# Substitutions in an antibody Fv modelled against Cas2

The starting design was an antibody Fv set against a largely helical surface of the CRISPR-associated endonuclease Cas2 from a Micrarchaeota archaeon. All structures and changes in binding were computed, and none was checked by measurement.

Target: MQILYLYDIKARNKREFNRVKRSFYYHLNKLALKRSSFRTKSALLIDGTKEQLLDAFFKRFGNKVEVYKVVAKSVEMF

Starting design: VH: EVQLQESGPGLVKPSQSLSLTCTVTGYSISDDYKWNWLRQLPGNKLEWMGYISDDGKTYYNPSLKRRISITRDTSKNQFFLQLNSVTTEDTATYYCARDDIDTFVTLAYWGQGTSVTVSS VL: DIQMTQTTSSLSASLGDRVTISCRASQDIYGFLNWYQQKPDGTVKLLIYYTSDLQSGVPSRFSGSGSGTDYSLTISNLDQDDIATYFCQQDFTSPFTFGGGTKLEIK

Co-folded model of the target and the binder:
């Protein structure tokens, strides 16, 4: 089972955007995810065993980060 | 620098409501961060009670969810705790606190605490 | 709920000593672990967040480590000002729970 997280940083202005972006990627890097999990900008593909971790991570940002979570049996890339 | 200060009655009778105010200076409670209530029960038992975020949404400890309400008055830069139907087991020191890291409940700034006794 | 356990409730040491305070989580908290200092007058200060990151203004003789379920706070070169109770806290998932505290005394 694979899970695709699509996320977008939401901010009221450029200063808030830069602060949230710095905090988001700082803490995301602390999770020590495999480099191959990062697909394109704002897209994270992970094994289902890390679902609880990533759900908890994204939920902490509240309204500052918009997240779509896609649960898939398989993902193909052309 | 942000400062938080708790105030309210120190004695509340059982079955009544406990109401506390946190007055914030040095930062607007509507600009950012999470604005928390905590308590320390007898025996060093620290408990996170809940927060109100900068956008006004509230999040509560499930153990208190039916009794707790956190509100705010942004014009006075204050946020409030109401705990209903109190018992002697709600006797504690109550703290307000703000986080410092956008997404975590990492409580960087604390008030000095206020003691509340629930007694007949 | 995630239970946070500090099995040592009190600890006595000498000025200049190095002490380690332990904290265990009932499940993996992925490093989302903070340390607080509560002075005898009741004032509370954040020391360490994210396992090992030092809060601004905190002396470097405080350090944190750990992973998974097992975490520790180390205080080097103990000072009289370190007389306090130390609490761990997880902020991985709600409710954000605390350990029972470890009281440090200087003999």
């Amino acid at each position: 089972m694979q899970i695709l997280y699509l996320y977008d940083i939401k901010a009221r202005n450029k200063r808030e955007f830069n602060r949230v972006k710095r905090s988001f990627y700082y803490h995301l890097n602390k999770l020590a995810l495999k480099r191959s999990s990062f697909r394109t900008k704002s897209a994270l593909l992970i094994d289902g065993t890390k679902e609880q971790l990533l759900d908890a991570f994204f939920k902490r940002f509240g309204n500052k980060v918009e997240v779509y979570k896609v649960v898939a049996k398989s993902v193909e890339m052309f | 620098e942000v400062q938080l200060q708790e105030s309210g009655p120190g004695l509340v009778k059982p079955s009544q409501s406990l109401s506390l105010t946190c007055t914030v200076t040095g930062y607007s409670i509507s600009d950012d961060y999470k604005w928390n209530w905590l308590r320390q029960l007898p025996g060093n038992k620290l408990e996170w009670m809940g927060y109100i975020s900068d956008d006004g949404k509230t999040y509560y400890n499930p153990s208190l969810k039916r009794r707790i309400s956190i509100t705010r008055d942004t014009s006075k830069n204050q946020f409030f705790l109401q705990l209903n139907s109190v018992t002697t087991e709600d006797t504690a020191t109550y703290y307000c606190a703000r986080d410092d890291i956008d997404t975590f409940v990492t409580l960087a700034y604390w008030g000095q605490g206020t003691s509340v006794t629930v007694s007949s | 709920d995630i239970q946070m356990t500090q099995t040592t409730s009190s600890l006595s040491a000498s000025l200049g000593d190095r002490v380690t305070i332990s904290c265990r989580a009932s499940q993996d908290i992925y490093g989302f672990l903070n340390w607080y200092q509560q002075k005898p007058d009741g004032t509370v200060k954040l020391l360490i967040y994210y396992t090992s990151d030092l809060q601004s203004g905190v002396p470097s003789r405080f350090s944190g480590s750990g992973s998974g379920t097992d975490y520790s706070l180390t205080i080097s070169n103990l000072d009289q000002d370190d007389i306090a109770t130390y609490f761990c806290q997880q902020d991985f998932t709600s409710p954000f729970t605390f350990g029972g505290g470890t009281k440090l005394e200087i003999k």

Numbering runs sequentially along each chain. Binder residues are marked VH or VL, and unmarked residues are the target's.

VH aspartates met the basic R19 and K64, while CDR-H3 lay against H27, R60 and F61. VL aromatics covered L31, L53 and A56, and VL D53 paired with K30. This design was the first baseline, the best so far on which each new design was built.

## VH D to Y at position 32, F to Q at position 104

VH D32 had formed salt bridges with R19 and K64, and VH F104 had rested on H27 and R60. The resulting design was predicted to bind about as tightly as the baseline and was not kept. VH Y32 lay against R19, V20 and K64, VH Q104 retained both neighbours, and VL D91 gained a salt bridge to R60. These contacts may have offset the lost charge pairs.

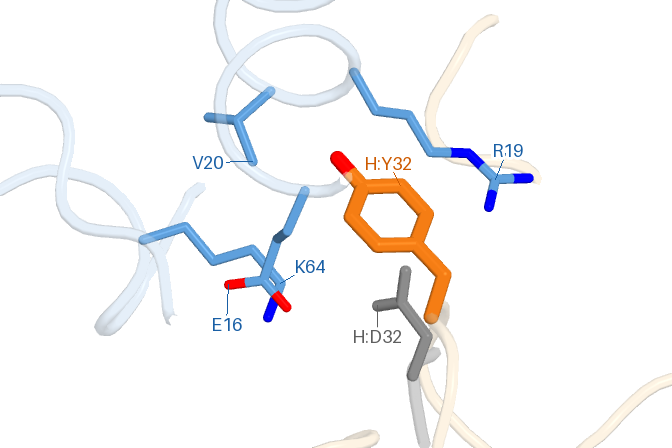
VH D to Y at position 32 near E16, R19, V20 and K64, with the old side chain gray, the new one orange and target residues blue. Throughout, dashed lines are the polar contacts of just the one model drawn; the description keeps to bonds found in a majority of the models.

## VH I to S at position 101, T to F at position 103

VH I101 had contacted H27, and VH T103 had contacted R60 and F61. The pair severely compromised predicted affinity and was dropped. No reliable pose emerged, leaving lost hydrophobic surface and added bulk as untested explanations.

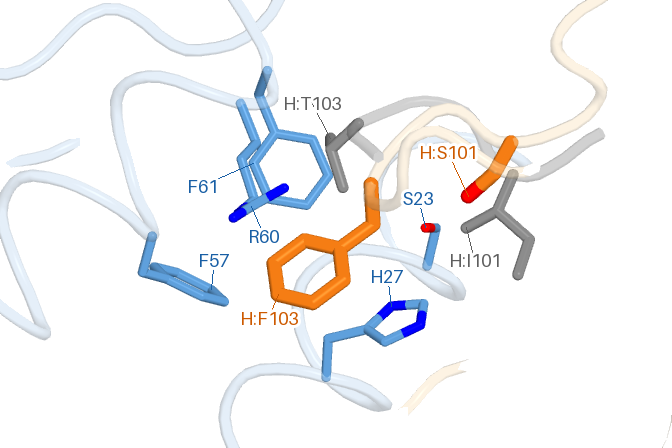
VH I to S at position 101 and T to F at position 103, with S23, H27, F57, R60 and F61.

## VL Q to G at position 27, D to Y at position 53, D to E at position 91

VL Q27 had grazed Q52, VL D53 had bonded to Y26 and K30, and VL D91 had made a backbone hydrogen bond to R60. The computed result was a probable loss in affinity, so the baseline stayed. The complex could not be modelled confidently, although removing the acid beside K30 was a plausible cost.

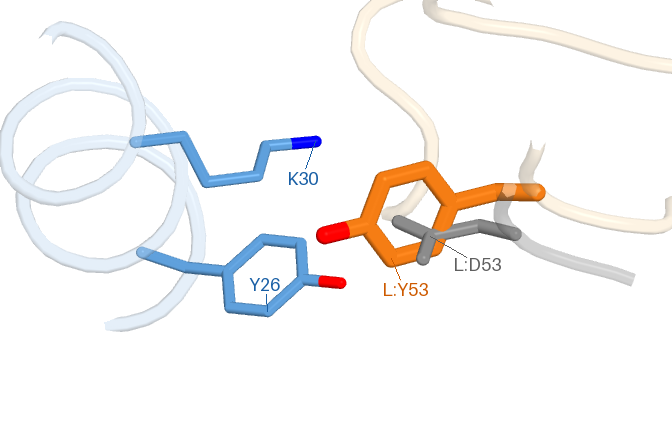
VL D to Y at position 53, with Y26 and K30.

## VL T to L at position 93, S to T at position 94

VL T93 had only brushed R60, and VL S94 had no consistent contact. Predicted binding improved, and this design became the baseline. VL L93 just reached Q52 and A56, while VL T94 remained unengaged. Elsewhere, VH K34 and VH I101 gained hydrogen bonds to the R60 backbone and S23, and VH T103 left R60 and F61. Any benefit therefore seemed indirect.

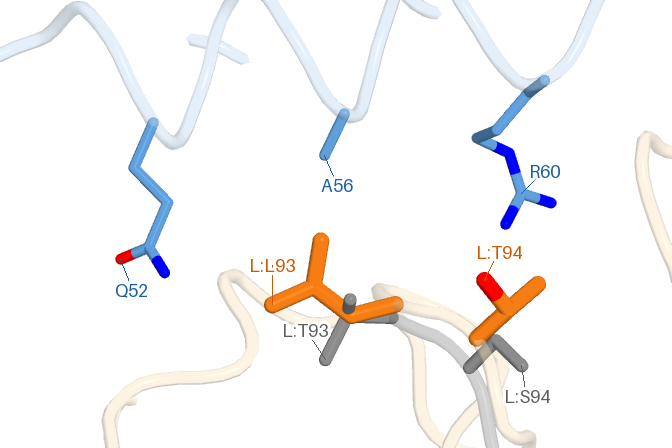
VL T to L at position 93 and S to T at position 94, with Q52, A56 and R60.

## VL S to D at position 52, F to W at position 96

Neither VL S52 nor VL F96 had engaged the target steadily. Swapped into the baseline, these substitutions left predicted binding essentially unaltered and were set aside. Neither replacement found a lasting partner, which probably explained the flat result.

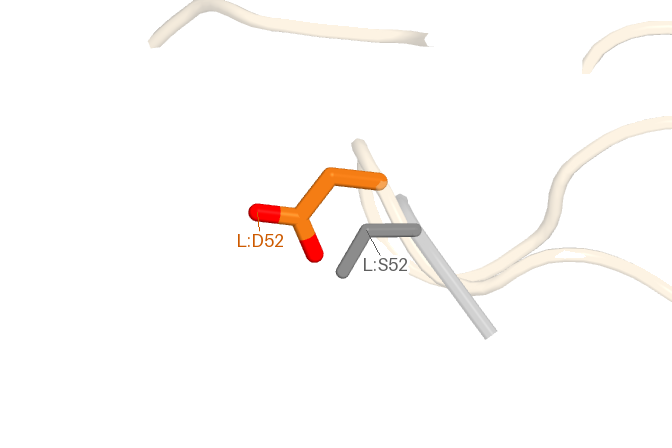
VL S to D at position 52, with no target residue near enough to draw.

## VH T to L at position 103; VL Y to M at position 30, F to Q at position 92

VH T103 had grazed H27, VL Y30 had covered L53, and VL F92 had covered Q52, L53 and A56. This design was predicted to be a far looser binder and was discarded. It had no dependable pose. Stripping two rings from the hydrophobic patch around L53 may have contributed.

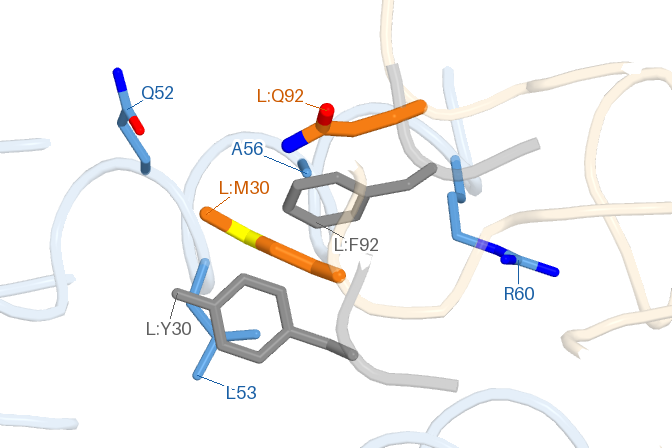
VL Y to M at position 30 and F to Q at position 92, with Q52, L53, A56 and R60.

## VH K to W at position 34, I to W at position 101

VH K34 had hydrogen-bonded to the R60 backbone. VH I101 had touched R19 and bonded through its backbone to S23. The substitutions reduced predicted affinity and were not kept. VH W34 lay along R60 to G62 and bonded to N63, and VH W101 met V20, F61 and K64. However, VH F104 lost its backbone bond to R60 and VL F32 left that residue, suggesting that the large rings disturbed their neighbours.

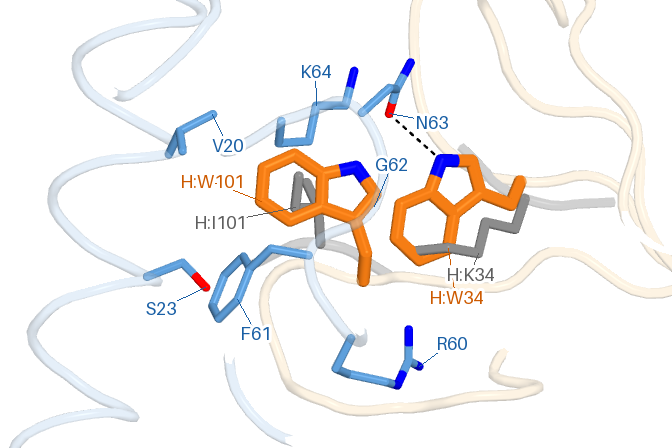
VH K to W at position 34 and I to W at position 101, with V20, S23 and R60 to K64.

## VL Y to T at position 30, F to M at position 32

VL Y30 had rested on L53, and VL F32 on R60. The prediction was a large loss in affinity, and the baseline stood. No trustworthy pose was found. Flat rings suit both leucine and arginine side chains, so losing two may have undermined the packing.

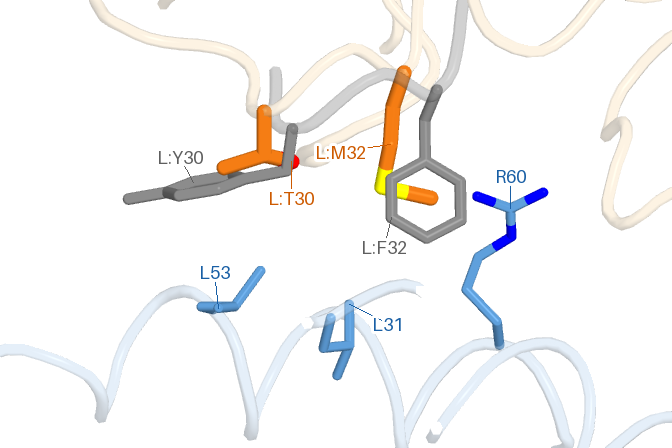
VL Y to T at position 30 and F to M at position 32, with L31, L53 and R60.

## VH K to G at position 34; VL Y to D at position 50

VH K34 had bonded to the R60 backbone, and VL Y50 had lain against K30. Predicted binding deteriorated sharply, and the design was dropped. Without a settled pose the cause was unclear, but offering K30 another acid did not make up for the two side chains removed.

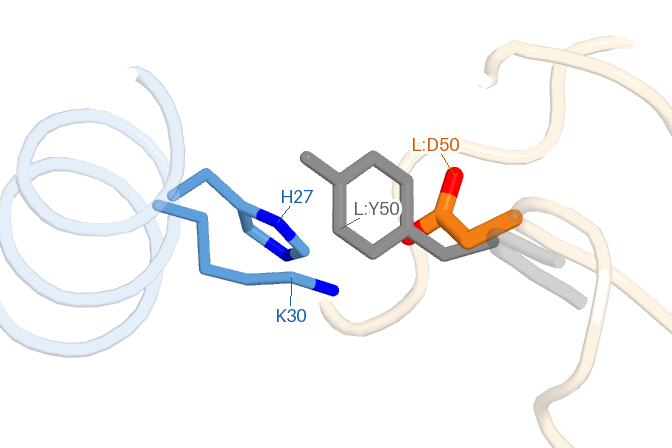
VL Y to D at position 50, with H27 and K30.

## VL Y to V at position 30, D to W at position 91

VL Y30 had contacted L53, and VL D91 had held R60 by a salt bridge and a backbone hydrogen bond. In the baseline, this pair impaired predicted binding and was not adopted. VL V30 still reached L53, but VL W91 merely packed against R60, and VL F32 lost that contact. A weaker hold on R60 was one possible cause.

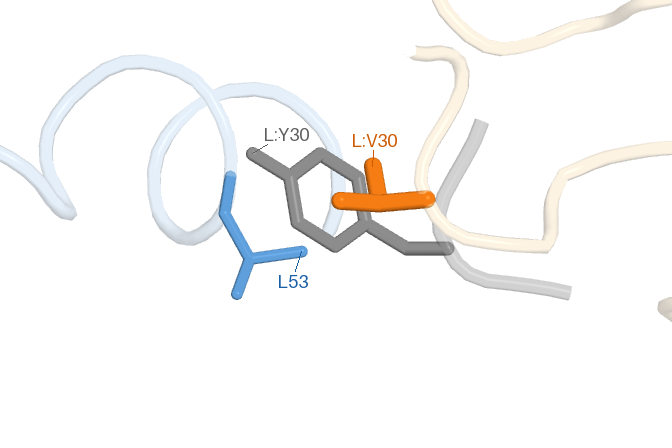
VL Y to V at position 30, with L53.

## VH S to T at position 30, V to G at position 105; VL F to W at position 96

VH S30 had made a backbone bond to R12, VH V105 had skimmed R60, and VL F96 had no regular partner. The design was predicted to bind more tightly and became the baseline. VH G105 bonded through its backbone to R60, VL W96 grazed R60, and VH T30 lost steady contact. VH D31 and VH D100 gained salt bridges to R12 and R19, although other polar contacts lapsed. Glycine may have let the loop settle closer, but its contribution was not isolated.

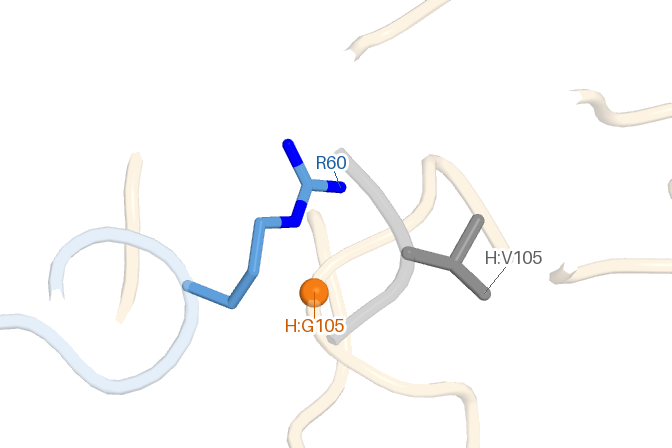
VH V to G at position 105 beside R60, with the old binder laid onto the new pose.

## VH D to Q at position 31, Y to W at position 33; VL D to Y at position 91

VH D31 and VL D91 had formed salt bridges with R12 and R60, respectively, and VH Y33 had hydrogen-bonded to R19. The substitutions largely spared predicted affinity but were not kept. VH Q31 still contacted R12, VH W33 met K64, and VL Y91 lay against R60. Apparently those two salt bridges were replaceable in this combination.

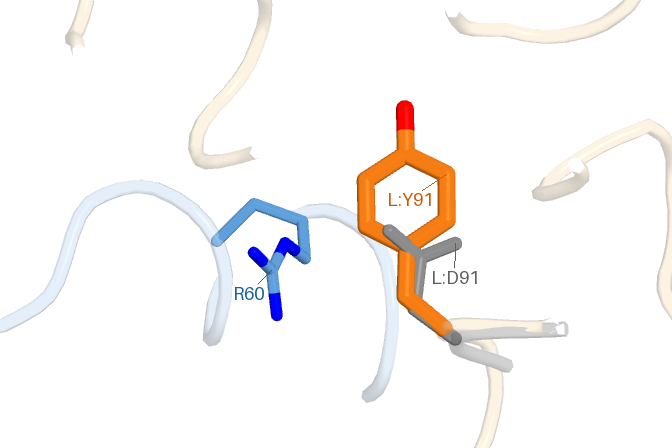
VL D to Y at position 91, with R60.

## VH D to L at position 54, G to Q at position 105; VL W to F at position 96

VH D54 had bonded to N63 and VH G105 to R60, which VL W96 lightly touched. The calculation suggested no real difference in affinity, and the baseline remained. VH L54 and VL F96 made no steady contact, but VH Q105 lay against R60 and F61, perhaps compensating for the lost bonds.

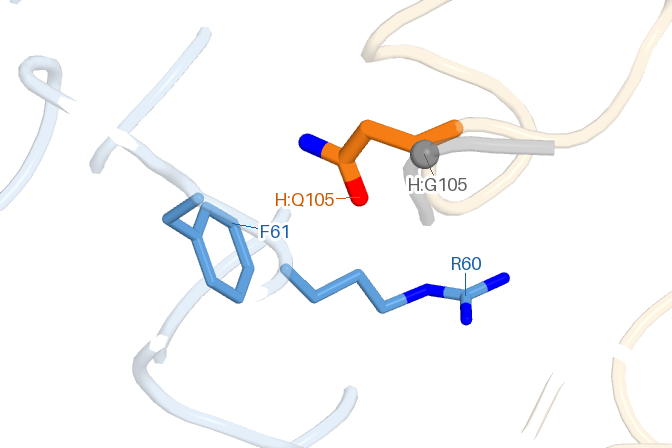
VH G to Q at position 105, with R60 and F61.

## VH K to R at position 34; VL S to D at position 52

VH K34 had grazed K59 and R60, and VL S52 had grazed K30. Predicted binding improved, making this the new baseline. VL D52 formed a salt bridge with K30, which it had not done earlier. VH R34 sat near the like-charged R60, yet VH Y33 gained bonds to the R60 and F61 backbone, and VH D32 exchanged K64 for R19. Either the new charge pair or this rearrangement could have helped.

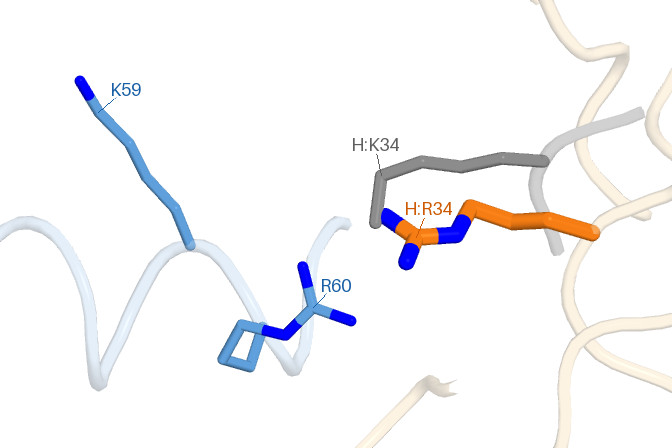
VH K to R at position 34, with K59 and R60.

## VH R to H at position 34, F to T at position 104

VH R34 had been close to R60. VH F104 had packed among H27, F57, R60 and F61, with a backbone bond to R60. This pair greatly impaired predicted binding and was discarded. The pose was uncertain. Threonine may have been too small for that site, although the longer glutamine had been tolerated in an earlier setting.

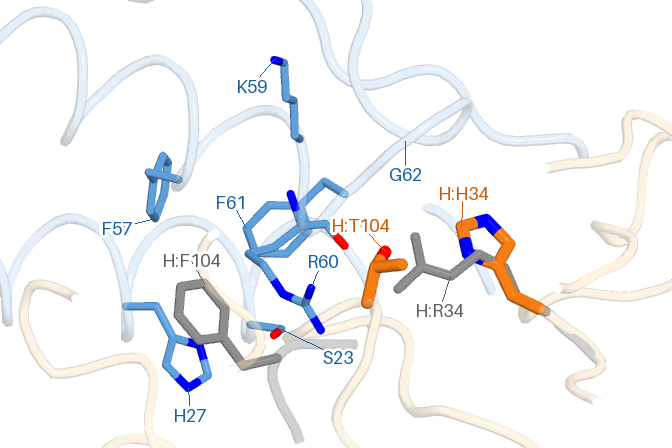
VH R to H at position 34 and F to T at position 104, laid onto the earlier pose, with S23, H27, F57 and K59 to G62.

## VH G to Q at position 105; VL F to Y at position 32

VH G105 had bonded to R60, and VL F32 had nestled against L53, A56, F57 and R60. The design was predicted to bind far more loosely and was dropped. VH Q105 had no steady contact, VL Y32 retained only R60, and VH Y33 lost its bonds to the R60 and F61 backbone. Since VH Q105 had been tolerated before, suspicion fell on the added hydroxyl in a hydrophobic site, though the surroundings also differed.

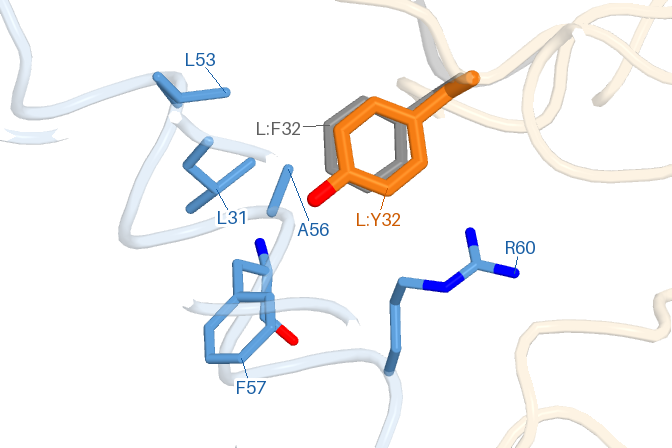
VL F to Y at position 32, with L31, L53, A56, F57 and R60.

## VH D to S at position 31, I to E at position 101

VH D31 had paired with R12. VH I101 had packed against V20, F61 and K64 and made a backbone bond to S23. The substitutions cut predicted affinity heavily and were not kept. No credible pose resulted. An earlier design had tolerated losing VH D31, so placing a charge against V20 and F61 seemed the likelier problem.

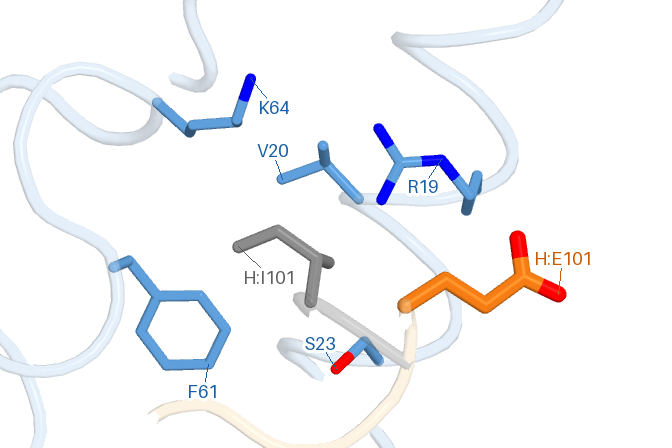
VH I to E at position 101, with R19, V20, S23, F61 and K64.

## VH Y to R at position 33, D to G at position 100

VH Y33 had bonded to the backbone from R60 to G62 and packed there and against K64. VH D100 had paired with R19. The computed outcome was a large loss in affinity, leaving the baseline in place. No pose was convincing, but adding a positive charge and removing an acid probably suited this basic surface poorly.

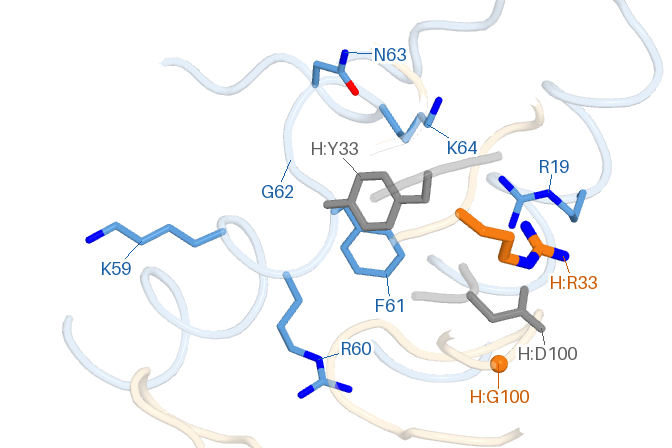
VH Y to R at position 33 and D to G at position 100, with R19 and K59 to K64.

## The final design and what the target favors

The best design carried VH T30, VH R34 and VH G105 with VL D52, VL L93, VL T94 and VL W96. It was predicted to bind far better than the start, with moderate confidence in the modelled interface.

Final design: VH: EVQLQESGPGLVKPSQSLSLTCTVTGYSITDDYRWNWLRQLPGNKLEWMGYISDDGKTYYNPSLKRRISITRDTSKNQFFLQLNSVTTEDTATYYCARDDIDTFGTLAYWGQGTSVTVSS VL: DIQMTQTTSSLSASLGDRVTISCRASQDIYGFLNWYQQKPDGTVKLLIYYTDDLQSGVPSRFSGSGSGTDYSLTISNLDQDDIATYFCQQDFLTPWTFGGGTKLEIK

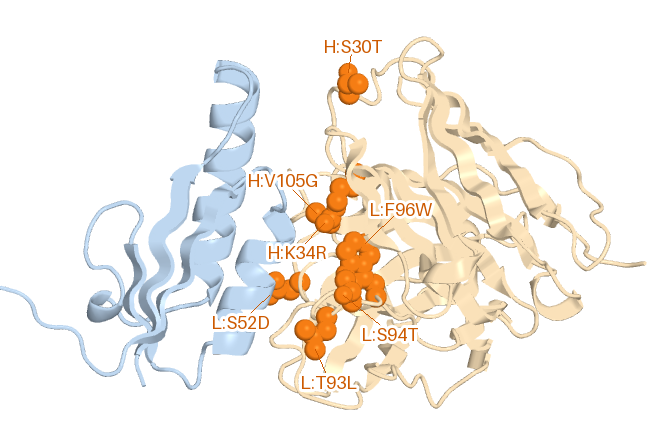
The final complex, with the target pale blue, the binder pale orange and side chains differing from the start as orange spheres.

The predictions favored surrounding R60 and the neighbouring hydrophobic surface with aromatics: VH Y33 along R60 to G62, VH F104 against H27, F57 and F61, and VL Y30, VL F32 and VL F92 around L53 and A56. They also favored a medium-sized hydrophobic residue at VH 101 and hydrogen bonds involving the backbone near R60.

Acids suited the basic rim, with VH D32, VH D100 and VH D102 at R19, and VL D52 and VL D53 at K30 beside VL Y50. The acids at VH 31, VH 54 and VL 91 appeared more replaceable.

Because substitutions always came in groups, the cautions remained inferences. The predictions argued against trading the central rings for small side chains, adding a hydroxyl at VL 32, putting charge at VH 33 or VH 101, and crowding VH 34 and VH 101 with tryptophans.